The target was benzil reductase ((S)-benzoin forming) from Paenibacillaceae.

Target sequence: MSGSHFIITGTSKGIGEQLAYMLLEKGHIVHGIARGTPERLGTHSNYRHHKYNLNDTLGLEELMDHIFEEIDPDHADRICLINNASMLEPLKAIELCDATDIHMNVQISLIAPMILTSCFIKKTEKLSIRKKIINISSGSGAYPAPTMSVYCTAKAGINMFTQSVGAEQKNRKNPVEIIAVNPGMVDTEMQRLARGKNEQEFEMAKAFTHAFESGQLLSTEEIGAHLLHIIDKNFESGSIVNYDEI

Starting minibinder sequence: MTKAEQLIEMQIEIGEAVKENSESPIRKYLAQNVVDLSEKGRNETNPKEKERLAMQGMVALDAIMEAHYNGH

Structure prediction before any mutation:
């Protein structure tokens, strides 16, 4: 009856699939928004799949209406939106990028999270339960790189959006905690360089290099466990949270 | 070594390993970007510009990790 409800984009694979699975195993209810359903999610009785192409951002309000019809607000202890879906391409100098790819990236990686956030806040404004929005971001949102202008722009946009919406939530009767999370150790190394700290943590860089060379990269289980910890922790709304801050 | 120099050397090592061992065209492309930016940073004499080039290489590394986690 009472329970935590999670709305997660990009549950078909990767971090989104893994996080959804871990939340389901803890007895939570997960509403996945993705085109396909992985087998281990689809066989779980608490998983609710909503097949959707996030490039179609004008239909997202109706999608959220349907999702919230499945959530009983009188028996929900916590409702969380996790904007995880994103797109890497195009990865070229800007004059070589196809307009269609630019458009699709911004739709999926920036506009969809914005619209879902707008709907989430509107639908939950009267609820006094814990309400949280987590935007999966990257260190690329804080620093530009050649051939990655669209990707960096979308991540920077998510960071600024998170901060601005977070500022709006201050002094609300029923505020939403909205944060952006940089989930990888690479993002952590970027922040350490920017702060001028921590010679000892370059020992982790050697371990990272070895894992990469051996084909044993950081597992989605490790990233998923980190995100579970962040989900349960309290942050100031509008915060940008890095991997090593937990 | 400075932190920027340490980062540059790590980036070259990782980038070359990904180029050699990955079968993913996207990850190979990003790895070449990492190596190119980091080698430029290695040769840069201005400390502020060297740090900028090192940070650009890290952005490309971060994207490699996102590609990996999402099955690219």
């Amino acid at each position: 009856m009472s329970g935590s409800h999670f709305i997660i984009t990009g549950t078909s694979k990767g971090i989104g699939e893994q996080l959804a699975y871990m939340l389901l195993e803890k007895g939570h209810i997960v509403h996945g928004i993705a085109r396909g359903t992985p087998e281990r999610l689809g066989t779980h009785s608490n998983y609710r799949h909503h097949k959707y192409n996030l490039n179609d951002t004008l239909g997202l309000e109706e999608l959220m209406d349907h999702i919230f019809e499945e959530i009983d607000p009188d028996h929900a202890d916590r409702i969380c939106l996790i904007n995880n879906a994103s797109m890497l391409e195009p990865l070229k100098a800007i004059e070589l990028c196809d307009a269609t790819d630019i458009h699709m990236n911004v739709q999926i990686s920036l506009i969809a999270p914005m619209i879902l956030t707008s709907c989430f806040i509107k639908k939950t404004e009267k609820l006094s339960i814990r309400k949280k929005i987590i935007n999966i971001s990257s260190g690329s949102g804080a620093y530009p790189a050649p051939t990655m202008s669209v990707y960096c722009t979308a991540k920077a946009g998510i960071n600024m959006f998170t901060q601005s919406v977070g500022a709006e939530q201050k002094n609300r009767k029923n505020p939403v905690e909205i944060i952006a999370v940089n989930p990888g150790m690479v993002d952590t190394e970027m922040q350490r360089l920017a702060r001028g700290k921590n010679e000892q943590e370059f020992e982790m860089a050697k371990a990272f290099t070895h894992a990469f060379e051996s084909g044993q990269l950081l597992s989605t289980e490790e990233i998923g466990a980190h995100l579970l910890h962040i989900i349960d922790k309290n942050f100031e709304s509008g915060s940008i949270v890095n991997y090593d801050e937990i | 070594m400075t932190k920027a120099e340490q980062l540059i050397e790590m980036q070259i090592e990782i980038g070359e390993a990904v180029k050699e061992n990955s079968e993913s065209p996207i990850r190979k492309y990003l790895a070449q970007n990492v190596v190119d930016l980091s080698e430029k940073g290695r040769n840069e004499t201005n400390p502020k510009e060297k740090e900028r080039l090192a940070m650009q290489g890290m952005v490309a590394l971060d994207a490699i990790m996102e590609a990996h986690y999402n099955g690219h």

All the structures and binding effects that follow were predicted by computation, and none was measured.

## Mutant 1: V59A+Y69M

We began with V59A+Y69M, which ranked worse than the starting design. Both positions lay in the binder's third helix, where V59 had nestled against target S140, Y143, A145 and M148, and Y69 against I15, L218 and I223. The mutant could not be placed reliably on the target. Shrinking the valine and removing the aromatic ring may have loosened both patches, so the starting design remained the current lead.

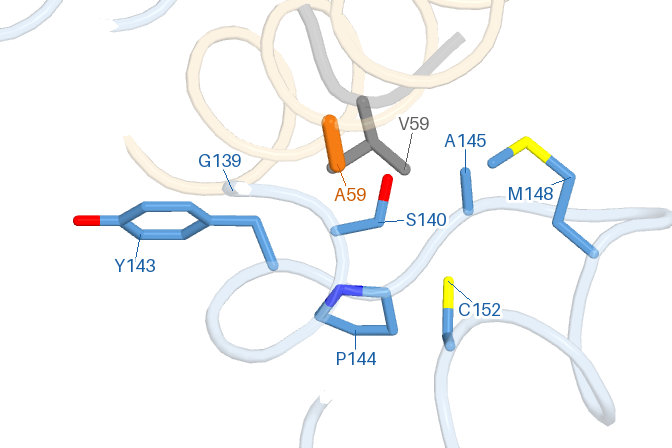
V59A near target S140, Y143, A145 and M148, with the old side chain gray, the new one orange and target residues blue. Here and below, any dashes link polar atoms that lie close in one sampled model; a bond that most other predictions lack is treated as absent in the text.

## Mutant 2: I26A+M58F

I26A+M58F also scored below the current lead. Binder I26, in helix 2, had only grazed target E89 and L91, while M58, in helix 3, had rested on M190. The binding arrangement again became uncertain. A rigid ring may have fitted less easily than flexible methionine, though the trimmed isoleucine could also have mattered.

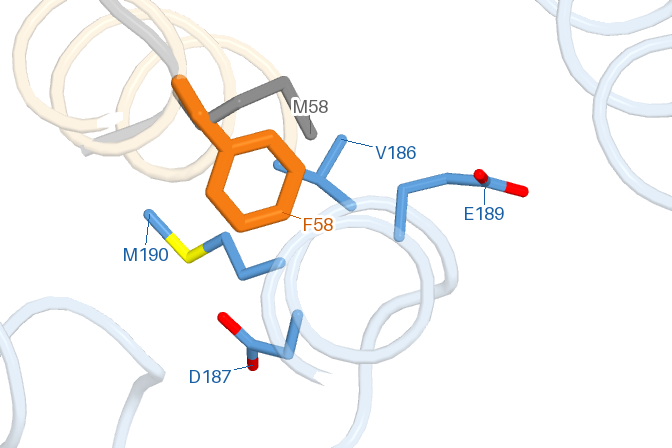
M58F laid onto the earlier design's pose, beside target V186, D187, E189 and M190.

## Mutant 3: N21H

N21H was predicted to be harmless, with no clear benefit. In helix 1, histidine leaned against target E213, which asparagine had hardly reached. Elsewhere contacts came and went: binder M65 gained target M185, while I14 lost T209 and F212. These shifts may have cancelled out, and the mutation was set aside.

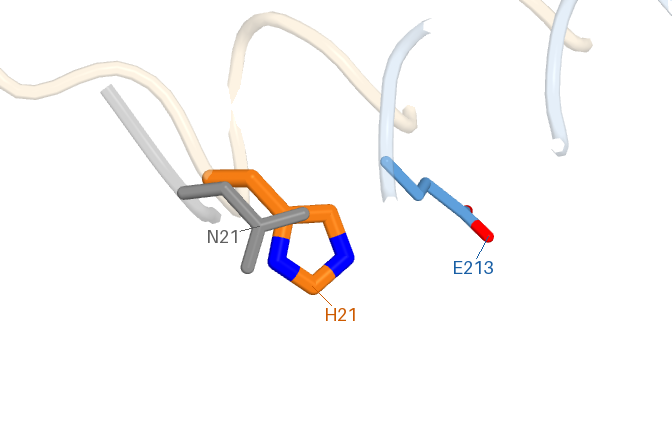
N21H beside target E213.

## Mutant 4: R52I+H72L

R52I+H72L was expected to be a stronger binder and became the current lead. In helix 3, isoleucine gave up arginine's faint contact with target Y143. At the binder's tail, leucine brushed target K13 and L88, much as histidine had. These contacts explained little, although binder I26 now settled against L88, E89 and L91. We could not credit either mutation separately.

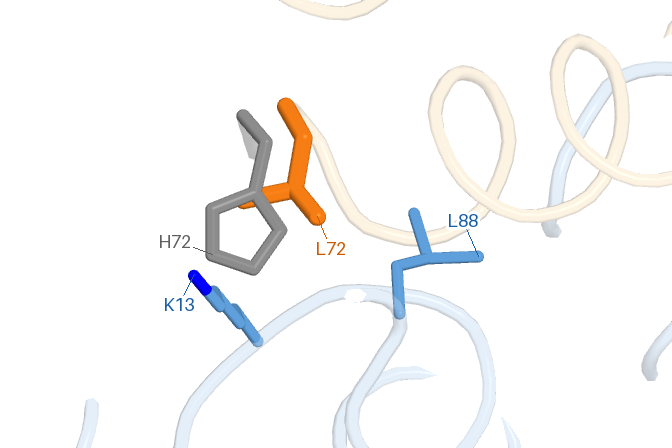
H72L near target K13 and L88.

## Mutant 5: N33L

N33L was predicted to strengthen binding and was carried forward. In helix 2, asparagine's hydrogen bond to target T147 gave way to leucine lying against M148. Binder L30 also reached M148, and Y29 switched its hydrogen bond from the L91 backbone to T147, while I26 lost L88 and L91. The likely gain was a hydrophobic cluster around the target methionine, with T147 still supplied with a polar partner.

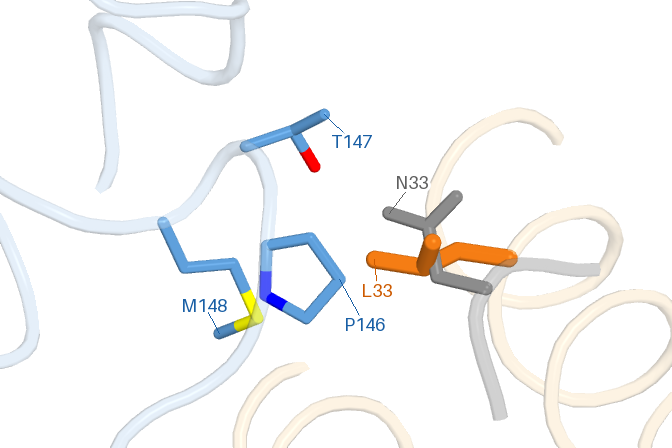
N33L beside target P146, T147 and M148.

## Mutant 6: L37F+M58F

L37F+M58F ranked worse than the current lead. In helix 2, F37 kept leucine's contact with target P146. In helix 3, F58 retained M190 but exchanged V186 for Y143 and D187. Meanwhile, binder Y29 lost its bond to T147 and L30 left M148. The bulkier rings may have disturbed the seating of helix 2, though M58F was never tested alone.

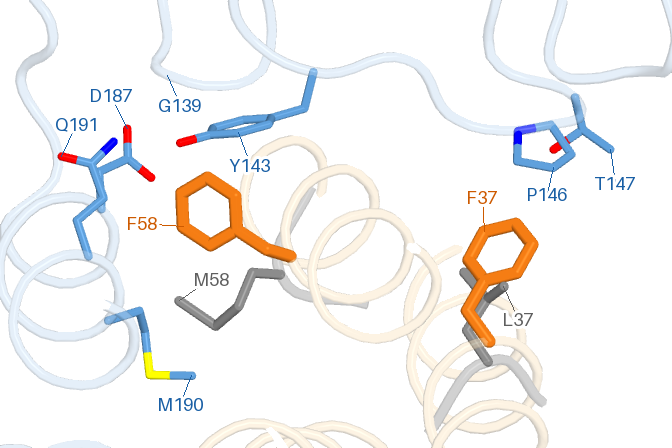
M58F and L37F among target Y143, P146, T147, D187 and M190.

## Mutant 7: L33R+E66M

The pair L33R+E66M was predicted to be harmful. Binder E66, in helix 3, had hydrogen-bonded to target S86 and Y151 and formed a salt bridge with K155. Methionine could do none of this and lay against P183 instead. R33 lost M148 and only skimmed T147. Putting charge at a hydrophobic site and removing it from a polar one could each have been costly.

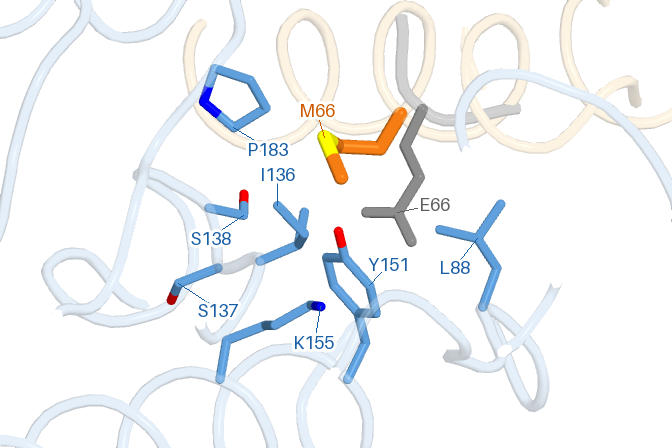
E66M among target L88, Y151, K155 and P183.

## Mutant 8: A17V

A17V ranked level with the current lead and was not kept. The larger side chain in helix 1 made fuller contact with target E213, and binder L7 picked up L193. Extra hydrocarbon beside a charged glutamate apparently offered little.

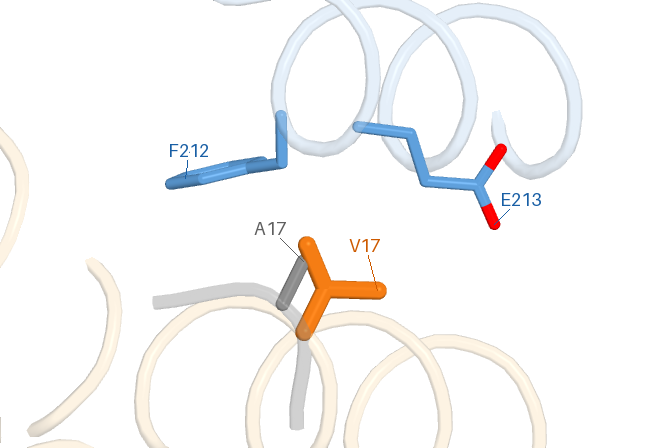
A17V near target F212 and E213.

## Mutant 9: L33E+A60I

L33E+A60I was expected to be a much weaker binder. E33 lay against target T147 instead of M148, and the links from binder L30 to M148 and Y29 to T147 disappeared. In helix 3, I60 merely brushed A145, P146 and M148, where alanine had grazed M148. As with arginine, a charge at position 33 probably broke up the hydrophobic cluster, although crowding by isoleucine could have contributed.

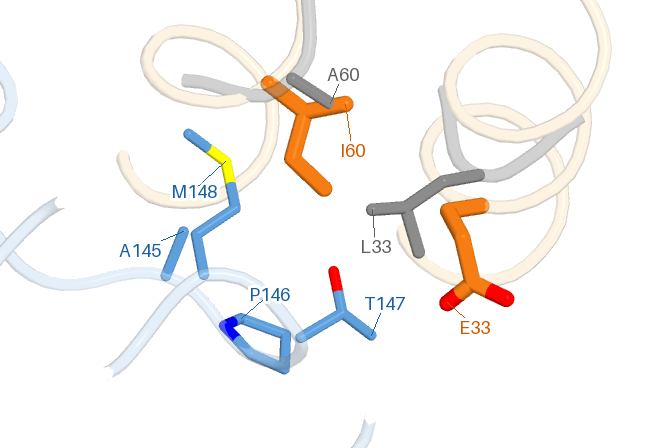
L33E and A60I beside target A145, P146, T147 and M148.

## Mutant 10: N21H+V34M

N21H+V34M scored above the current lead and replaced it. H21 again met target E213, where asparagine had made no lasting contact, and binder Y69 gained T220. Position 34, in helix 2, had no persistent target partner before or after. Histidine alone had been neutral in an earlier background, so methionine may have helped indirectly, but the contacts did not settle the matter.

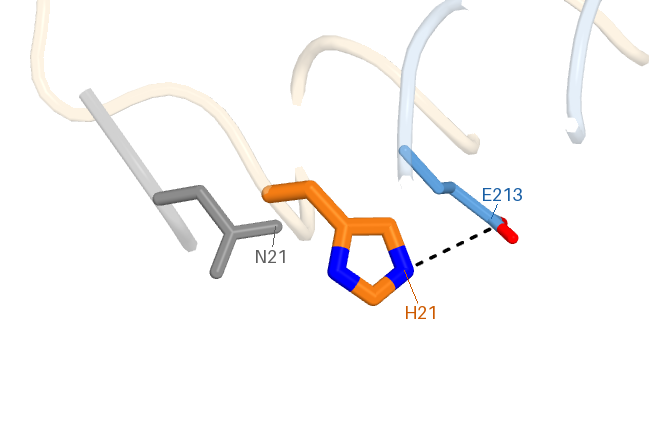
N21H next to target E213.

## Mutant 11: E20A+H68Y

E20A+H68Y was predicted to weaken binding. Position 20, in helix 1, made no regular target contact in either form. Y68, in helix 3, rested on target L217 just as histidine had. Its neighbour Y69, however, lost T220 and a hydrogen bond to the L218 backbone. The larger ring may have unsettled that neighbour without finding new partners of its own.

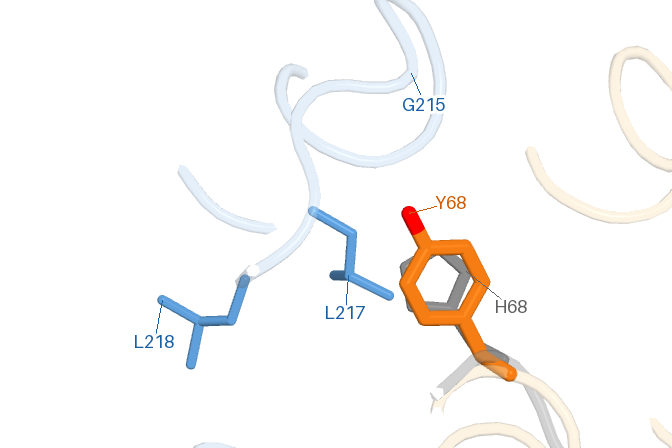
H68Y near target G215, L217 and L218.

## Mutant 12: T45K

T45K left the ranking essentially unchanged, and we kept the current lead. Neither side chain in this binder loop engaged the target, so the added positive charge presumably had nothing there to act on.

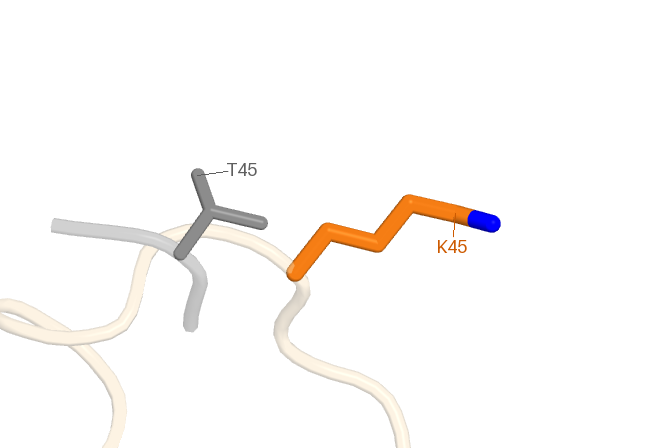
T45K, with no target residue close enough to be drawn.

## Mutant 13: Y29R

Y29R ranked worse. In helix 2, tyrosine had both covered target L91 and hydrogen-bonded to T147. Arginine traded these for a salt bridge with E89. With only one mutation, the comparison was direct: the new charge pair apparently could not replace a ring and hydroxyl serving separate partners.

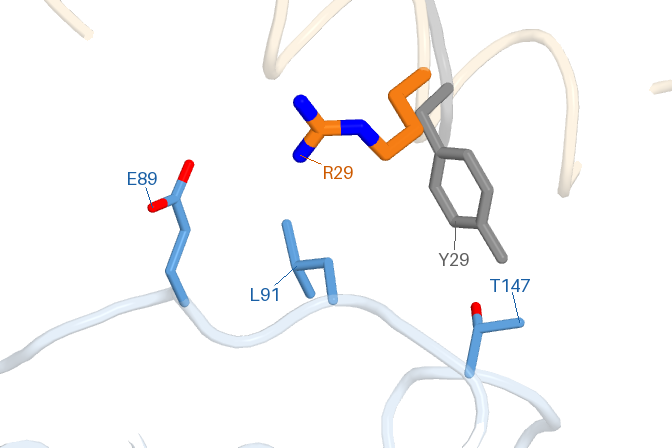
Y29R among target E89, L91 and T147.

## Mutant 14: A4D+H68Y

A4D+H68Y scored below the current lead. Position 4, early in helix 1, stayed clear of the target. This time Y68 lost histidine's contact with target L217, binder Y69 lost both its packing and its hydrogen bond with L218, and M10 left A205. The end of helix 3 again seemed less well seated, though aspartate may have played a part.

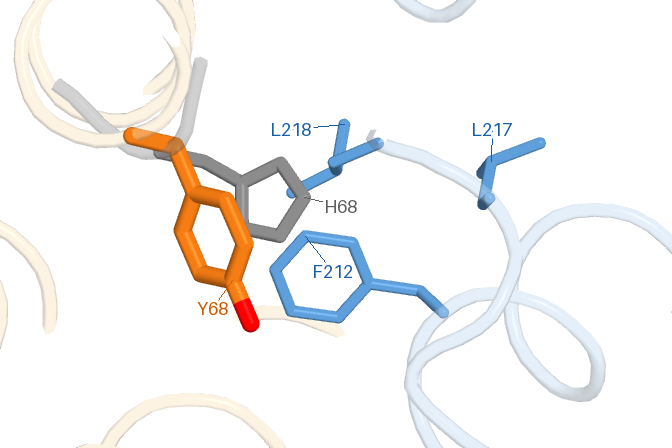
H68Y near target F212, L217 and L218.

## Mutant 15: R27Q+H68Y

R27Q+H68Y was predicted to be harmless but no improvement, and was not adopted. Q27, in helix 2, grazed target F212, whereas arginine had had no regular partner. Y68 moved from L217 to F208, F212 and L218, and took over the L218 backbone hydrogen bond from Y69. Every H68Y mutant had cost Y69 that bond, and perhaps here the new ring made up for it.

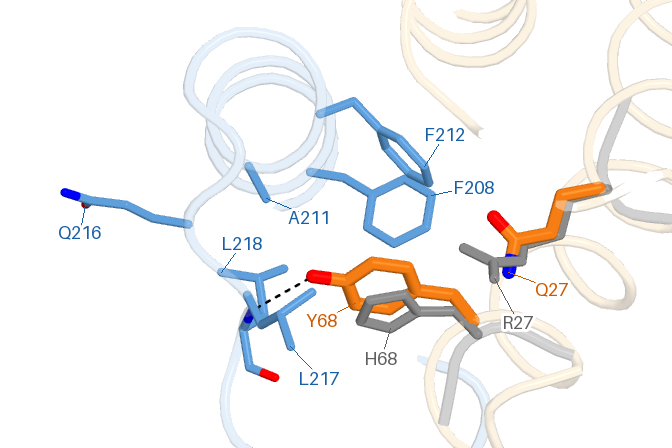
H68Y and R27Q among target F208, F212, L217 and L218.

## Mutant 16: I26P+Q56N

I26P+Q56N ranked far worse than the current lead. P26 kept only a glancing touch with target L88 and E89, where isoleucine had sat firmly against E89. In helix 3, the shorter N56 kept A145 and P146 and hydrogen-bonded to the P144 backbone, but lost Y143. Proline may also have distorted helix 2, though we could not apportion so large a drop.

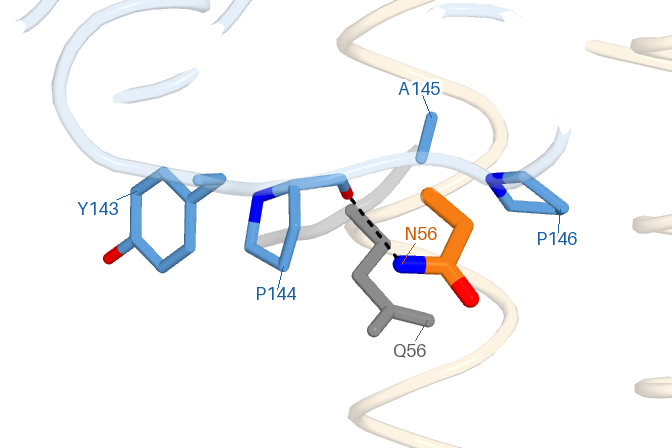
Q56N beside target Y143, P144, A145 and P146.

## What the predictions favored

The best design was mutant 10, carrying N21H+N33L+V34M+R52I+H72L. It ranked far better than the start, and its interface was predicted with confidence.

Final sequence: MTKAEQLIEMQIEIGEAVKEHSESPIRKYLAQLMVDLSEKGRNETNPKEKEILAMQGMVALDAIMEAHYNGL

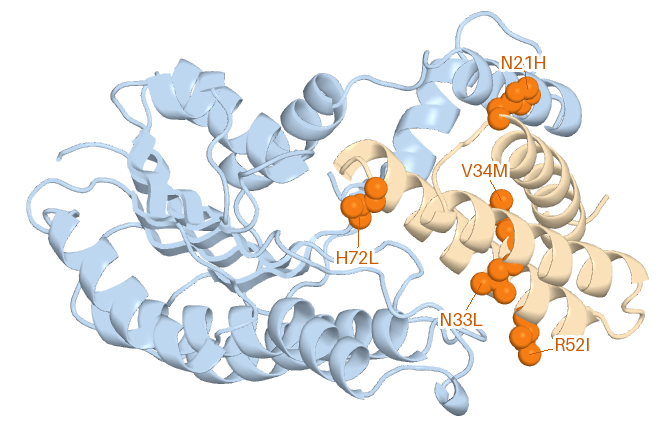
The final complex, with the target pale blue, the binder pale orange and side chains that differ from the start as orange spheres.

The clearest lessons came from binder helix 2, where single mutations isolated the effects. The predictions favored hydrophobic leucine at 33, joining L30 against target M148, and tyrosine at 29, spanning L91 and T147.

Helix 3 supplied most of the remaining interface, although here the evidence came from paired mutations. The predictions favored keeping Q56 along target Y143, A145 and P146, and nonpolar V59 against Y143, A145 and M148. They also favored acidic E66 facing S86, Y151 and K155, and aromatic Y69 among I15, L218 and I223. Binder I14, V18, I64 and M65 covered target F208 and F212 in the model, but were never varied.

The choices to avoid were arginine at 29 and, less certainly, a charge at 33, phenylalanine at 58, proline at 26, and changes that stripped E66 or Y69 of their partners. Tyrosine at 68 never came with a predicted gain, and neither did simply adding contact with target E213.